# Minibinder mutations against Phytoplasma GrpE

The target was the nucleotide exchange factor GrpE from Phytoplasma.

Target sequence: MNKLKLQLEQQKKEFDEQILKNQAELINFKKRSKQQNIQDVKYASMNFIGDLLMPLEQLEKVLEYSTDNELLKKYLSGFRMIQQQIQNVLQTEGVEEIKALDKIFDPALHHAIETISDRKKPNKTNLKVLQKGYLYKEKILRPAMVQVNEWSDENGKN

Starting binder: MLMELIKLLEAWMEAFIEALESPGGGGPDDEELEEALENILRVLRRAIEKFRRRIERAERRRRRRHR

Backbone model:
């Protein structure tokens, strides 16, 4: 009697401990799953905005098109209005252009795809922006592609 | 709001491309404009579909975890 009762109490204790462990594991799994979901949505939005940059830039170039056709002028005007509203929404969401023109080259924000040497202009400075760069909420969507001025006084000295 | 503006842009682009394809619509310069707009539209549709798939996958994972 006493030995059997002790065994039952020990088995119940072990069962209760296992239930508590399983409940804790389920709570931790739910927390990890929720956090992963939040991160998945955040990265999907960043990727989507990044995928829009090139087609919106191409649209900007197309909208420089000049024509005498009054119907085409009206369509182009509608495109310009929609593009402006899209740009306003992107800015409000936290998309910002990296201002690189006439700035000192910064490898964290800029990517040099051309280098020239013009001693009449500041050294290690971006002279042209060949492709605009963008930030989204403090993260880089795309670095600015720049032409950097780099010269040395003599024998490679800065 | 961004998705709604992109869809409005798509609809405007499709209507414009259709107008350019009319028999009285185009010269050589209009044809280049139409091609440029079609390329932009194709890229926009791909970006939207890629985004939609990612959101749908995230929603499916969320529903499974609530079980």
């Amino acid at each position: 009697m006493n030995k059997l009762k002790l065994q039952l109490e020990q088995q119940k204790k072990e069962f209760d401990e296992q239930i508590l462990k399983n409940q804790a594991e389920l709570i931790n799994f739910k927390k990890r799953s929720k956090q992963q979901n939040i991160q998945d949505v955040k990265y999907a939005s960043m990727n989507f905005i990044g995928d829009l940059l090139m087609p919106l830039e191409q649209l900007e170039k197309v909208l420089e098109y000049s024509t005498d056709n009054e119907l085409l002028k009206k369509y182009l005007s509608g495109f310009r209005m929609i593009q402006q509203q899209i740009q306003n929404v992107l800015q409000t969401e936290g998309v910002e252009e990296i201002k690189a023109l006439d700035k000192i080259f910064d490898p964290a924000l800029h990517h040099a795809i051309e280098t020239i040497s013009d001693r009449k202009k500041p050294n290690k400075t971006n002279l042209k922006v060949l492709q605009k760069g963008y930030l989204y909420k403090e993260k880089i969507l795309r670095p600015a592609m720049v032409q950097v001025n780099e010269w040395s006084d003599e024998n490679g000295k800065n | 709001m961004l998705m709604e503006l992109i869809k409005l842009l798509e609809a405007w682009m499709e209507a414009f491309i259709e107008a350019l394809e009319s028999p009285g619509g185009g010269g050589p310069d209009d044809e280049e404009l139409e091609e440029a707009l079609e390329n932009i539209l194709r890229v926009l549709r791909r970006a939207i579909e890629k985004f939609r798939r990612r959101i749908e996958r995230a929603e499916r994972r969320r529903r499974r975890r609530h079980r």

All structures and changes in binding described here were predicted by computation, and none was measured.

## Helix 1 and its pairing with the loop and helix 2

A19L/F51Y ranked better than the starting design and became the reference, the best design so far and the parent of subsequent variants. Binder Ala19 in helix 1 had touched only target Tyr75, whereas leucine also reached Leu72 and Phe79, plausibly covering more hydrophobic surface. In helix 2, Tyr51 kept the phenylalanine's contacts with target Ala44 and Phe48. The pose shifted too, and neither mutation was tested alone.

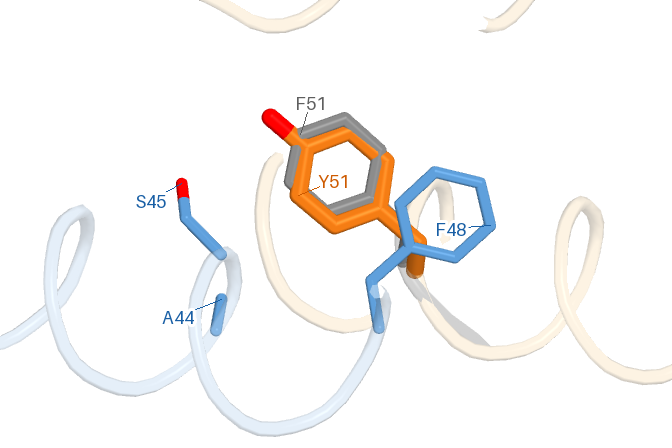
F51Y beside target Ala44, Ser45 and Phe48, with the old side chain in gray, the new one in orange and target residues in blue. Throughout, dashed lines are the polar contacts of just the one model drawn; only those that persist from model to model count as bonds in the text.

F16I/D30E was predicted to be beneficial and was carried forward as the new reference. In helix 1, Ile16 stayed against target Phe79 but gave up Leu59. In the binder's loop, Asp30 had hydrogen-bonded to target Tyr65. Glu30 instead lay against target Leu72, while binder Asp29 gained a backbone hydrogen bond to that tyrosine. These exchanges did not clearly explain the gain.

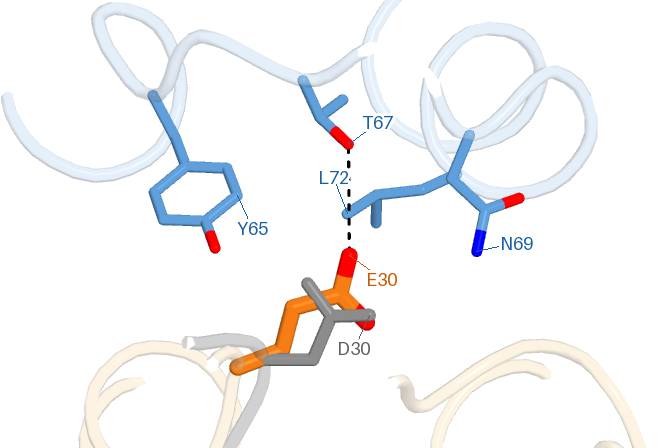
D30E with target Tyr65, Thr67, Asn69 and Leu72.

L8S/L9Y ranked far worse than the reference. Binder Leu8 in helix 1 had covered target Gln85, Ile86 and Val89, but serine only grazed Ile82. Next door, Leu9 had met target Leu52, whereas tyrosine sat among other target residues, including Leu56, Leu59 and Phe79. The ring's broader contacts apparently did not make up for the lost leucine packing.

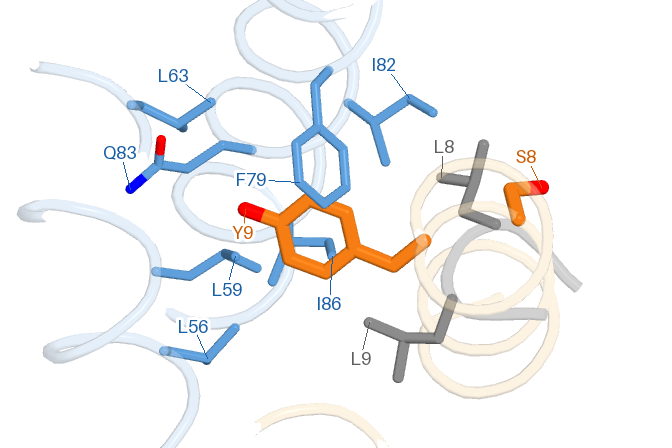
L8S/L9Y near target Leu56, Leu59, Phe79, Ile82 and Ile86, with the old binder overlaid on the new pose.

## The ends of the binder

L5R/R62K was predicted to be strongly deleterious. Binder Leu5 had nestled among target Phe48, Leu52, Val89 and Leu90, a nonpolar patch likely to suit a charge poorly. Arginine hydrogen-bonded to target Ser45 instead, and the binder took a different pose. Late in helix 2, Lys62 lost the arginine's contact with target Asn37.

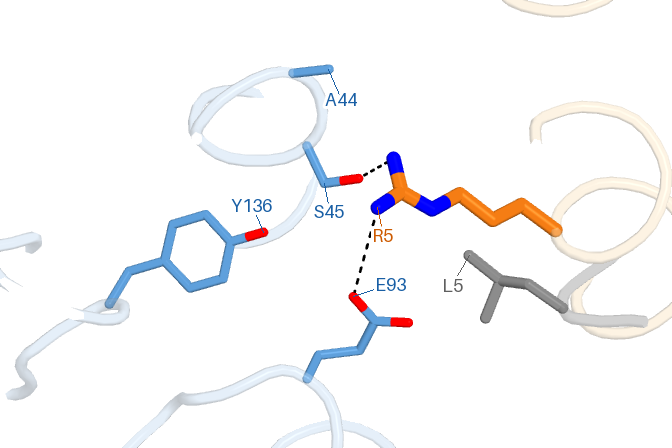
L5R with target Ala44, Ser45, Glu93 and Tyr136, the old binder superimposed on the new pose.

R62G/H66N came out neutral in the prediction, so the reference was retained. Binder Gly62 lost contact with target Asn37. His66 had rested on target Lys30, while asparagine only brushed Phe29, Lys30 and Ser33. These contacts at the tip of helix 2 therefore seemed to contribute little.

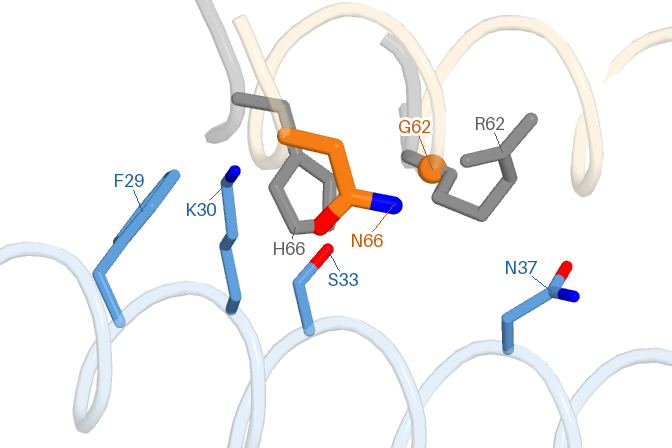
R62G/H66N opposite target Phe29, Lys30, Ser33 and Asn37.

## Along helix 2 and around the loop

E30R/A47L ranked worse. In the loop, Arg30 traded contact with target Leu72 for a backbone hydrogen bond to Tyr65. In helix 2, Leu47 reached beyond target Phe48 to Asp51 and Leu52, but binder Ile48 lost its own contact with Phe48. Crowding around that ring may have mattered, as may the charge reversal in the loop.

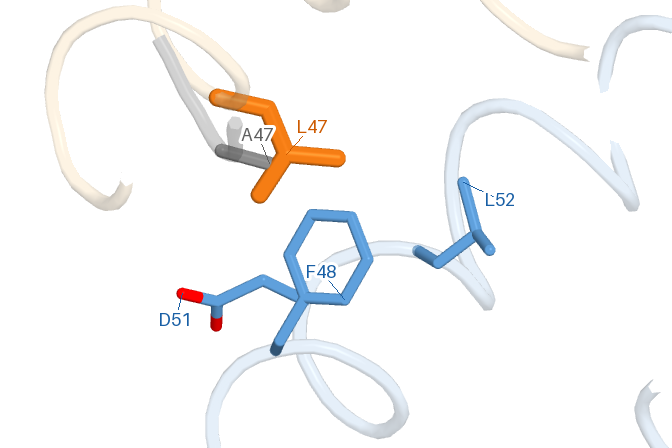
A47L beside target Phe48, Asp51 and Leu52.

The prediction for L19V/I48A was deleterious. In a shifted pose, binder Val19 left target Leu72, Tyr75 and Phe79 and met Phe15 instead. Binder Ala48 hardly reached target Phe48, on which isoleucine had rested. Shortening both side chains probably weakened hydrophobic packing, though their shares could not be separated.

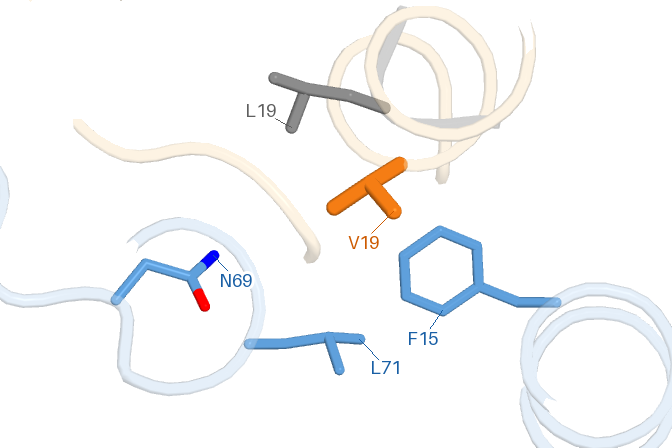
L19V with target Phe15, Asn69 and Leu71, the old binder overlaid on the new pose.

A36E/R65Q ranked level with the reference and was not kept. Binder Ala36 had skimmed target Gln58 and Val62, and glutamate skimmed only Val62, suggesting an edge position with room for a charge. Binder Gln65 kept target Ser33 but lost the arginine's contacts with Phe29 and Gln36, again pointing to a tolerant helix tip.

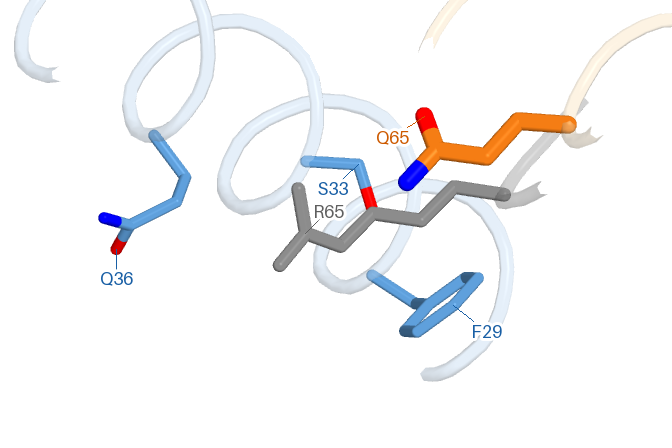
R65Q facing target Phe29, Ser33 and Gln36.

With S22K/L37E, the design ranked far worse. Loop residue Ser22 had made only slight contact with target Leu71, whereas Leu37 in helix 2 had lain against target Val62 and Phe79. The variant could not be placed reliably, leaving its contacts unknown. Burying a carboxylate against those nonpolar residues would probably be costly, although the lysine may also have contributed.

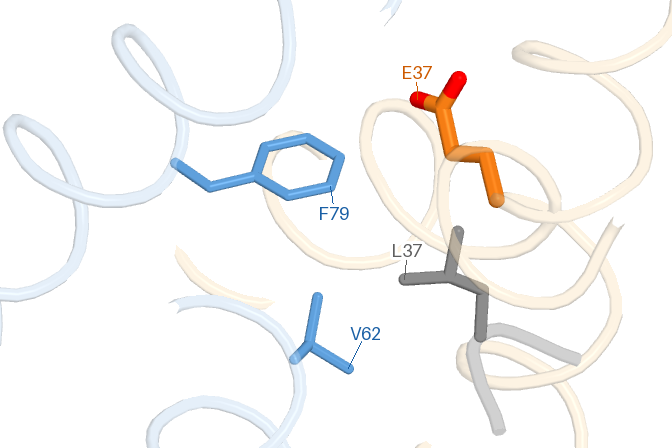
L37E near target Val62 and Phe79, with the variant superimposed on the reference pose.

G25N/V43L was predicted to be neutral and was set aside. Neither glycine nor asparagine at loop position 25 held a lasting contact with the target. In helix 2, Leu43 met target Met54 and Pro55 just as valine had, consistent with either aliphatic side chain being sufficient.

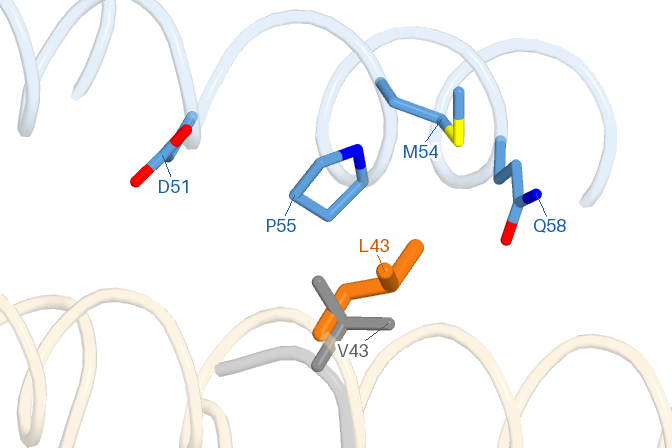
V43L alongside target Asp51, Met54, Pro55 and Gln58.

## The inner faces of both helices

A strongly deleterious effect was predicted for L19R/L44Q. Binder Arg19 still lay along target Tyr75 and Phe79 but lost Leu72. As the pose shifted, binder Gln44 met target Phe48 in place of the leucine's partner, Pro55. Both mutations put polar groups where leucines had covered nonpolar surface, so either could have caused the decline.

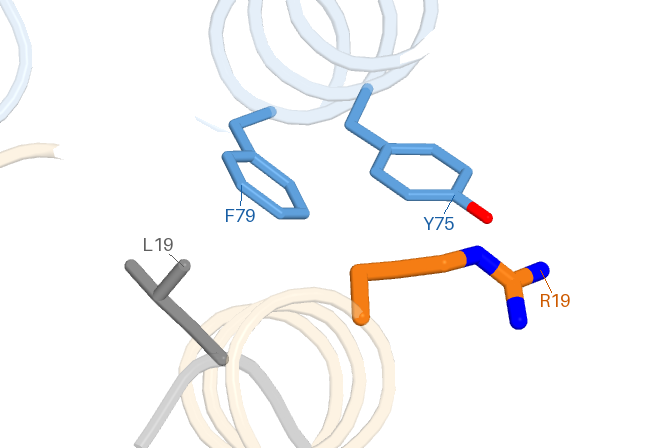
L19R against target Tyr75 and Phe79, with the old binder overlaid on the new pose.

W12V/A36Y left the ranking essentially unchanged, and the reference stood. Binder Trp12 had spanned target Leu59, Phe79 and Ile82, of which valine kept only Ile82. Binder Tyr36 settled onto target Gln58 and Val62, which alanine had scarcely reached. A gain on one helix may have offset a loss on the other, or both effects may have been small.

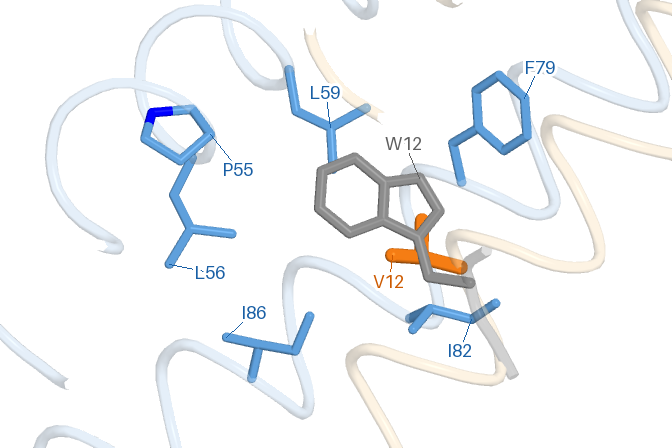
W12V among target residues including Leu59, Phe79 and Ile82.

L33F/R54Y ranked worse than the reference. Early in helix 2, Phe33 kept the leucine's contacts with target Val62, Tyr65 and Leu72 and added Leu76. Further along, Tyr54 kept target Ala44 but lost Asn47. Binder Ile55 also left target Val41, and binder Arg61 lost its salt bridge to target Asp40, suggesting that the helix sat less well with the new rings.

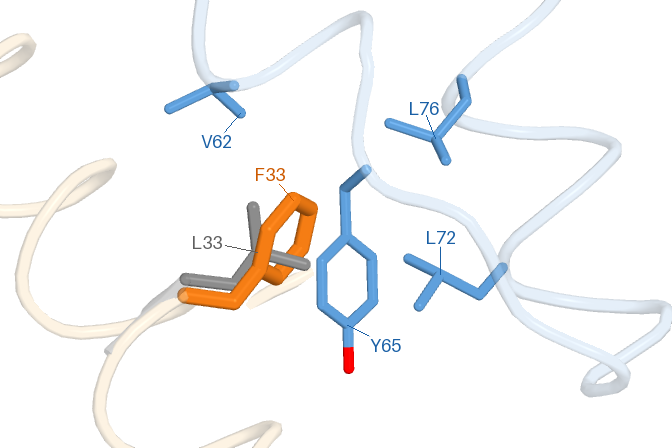
L33F with target Val62, Tyr65, Leu72 and Leu76.

## Polar contacts and the loop

E18R/K50R was predicted to be neutral and was not adopted. In helix 1, Arg18 stayed against target Tyr75 without the glutamate's hydrogen bond, suggesting that this bond was dispensable. In helix 2, Arg50 preserved the lysine's positive charge and its salt bridge to target Asp51.

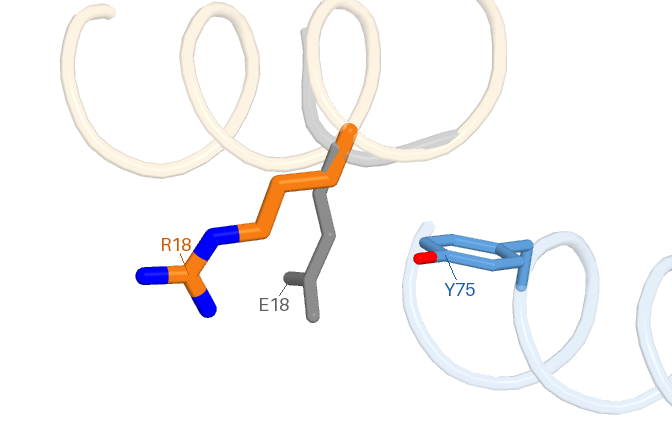
E18R next to target Tyr75.

E18D/G25P ranked about the same as the reference, which stayed in place. Though shorter, binder Asp18 maintained both the packing and the hydrogen bond with target Tyr75. Pro25 came only into glancing contact with target Asn69, so this loop position remained peripheral.

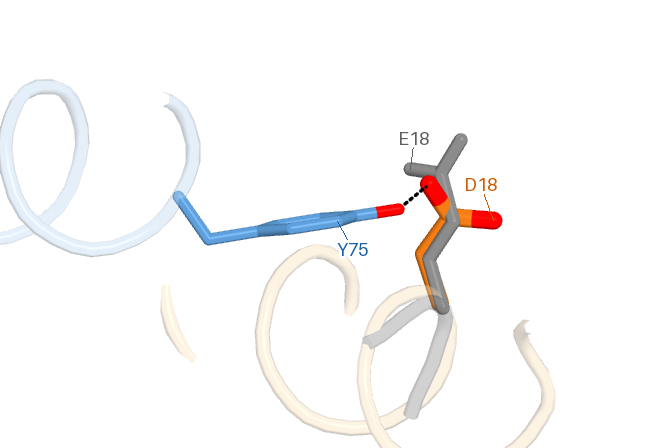
E18D next to target Tyr75.

## The surface around target Leu52 and Pro55

L5D/L44N was predicted to be highly deleterious. Binder Leu5 had occupied the patch formed by target Phe48, Leu52, Val89 and Leu90, and binder Leu44 had covered target Pro55. No dependable pose emerged for the variant. Every polar replacement at either position accompanied a large drop, suggesting a need for nonpolar side chains, although none was tested alone.

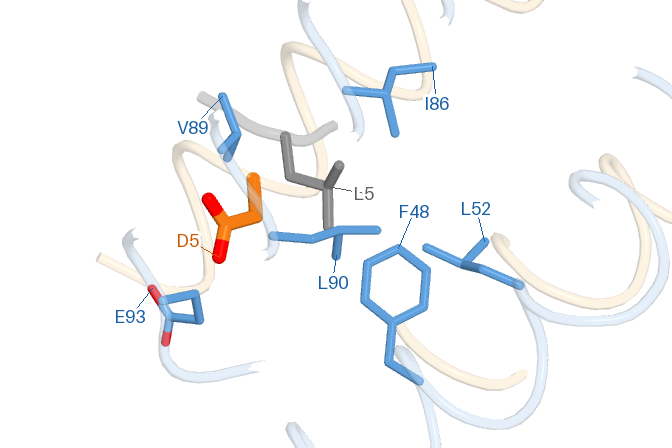
L5D near target Phe48, Leu52, Val89 and Leu90, with the variant superimposed on the reference pose.

## The whole interface

The best design carried F16I/A19L/D30E/F51Y. It ranked far better than the start, and its interface was predicted with confidence.

Final binder: MLMELIKLLEAWMEAIIELLESPGGGGPDEEELEEALENILRVLRRAIEKYRRRIERAERRRRRRHR

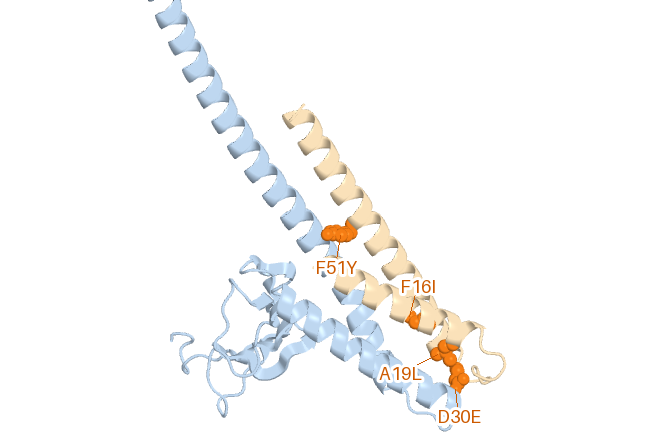
The final complex, with the target in pale blue, the binder in pale orange and side chains that differ from the start as orange spheres.

The predictions favored a binder that covered GrpE's nonpolar helical surface with mostly aliphatic side chains. Because mutations came in pairs, preferences at single positions remained inferences. On helix 1, the favored residues were Leu5 against target Phe48, Leu52, Val89 and Leu90; Leu8 and Leu9 against target Ile86 and Leu52, respectively; and Leu19 against target Leu72, Tyr75 and Phe79. On helix 2, they were Leu33 and Leu37 around target Val62, Leu44 on target Pro55, and a small Ala47 beside Ile48 on target Phe48. Binder Ile16, Glu30 and Tyr51 also belonged to the beneficial pairs.

At the edges, either lysine or arginine at binder position 50 paired with target Asp51, and binder positions 18, 25, 36, 65 and 66 accepted varied side chains. The predictions argued against charged or polar residues at binder positions 5, 8, 19, 37 and 44, against shrinking 19 and 48 together, and against adding bulk at 9, 33 or 47 merely to gain contacts.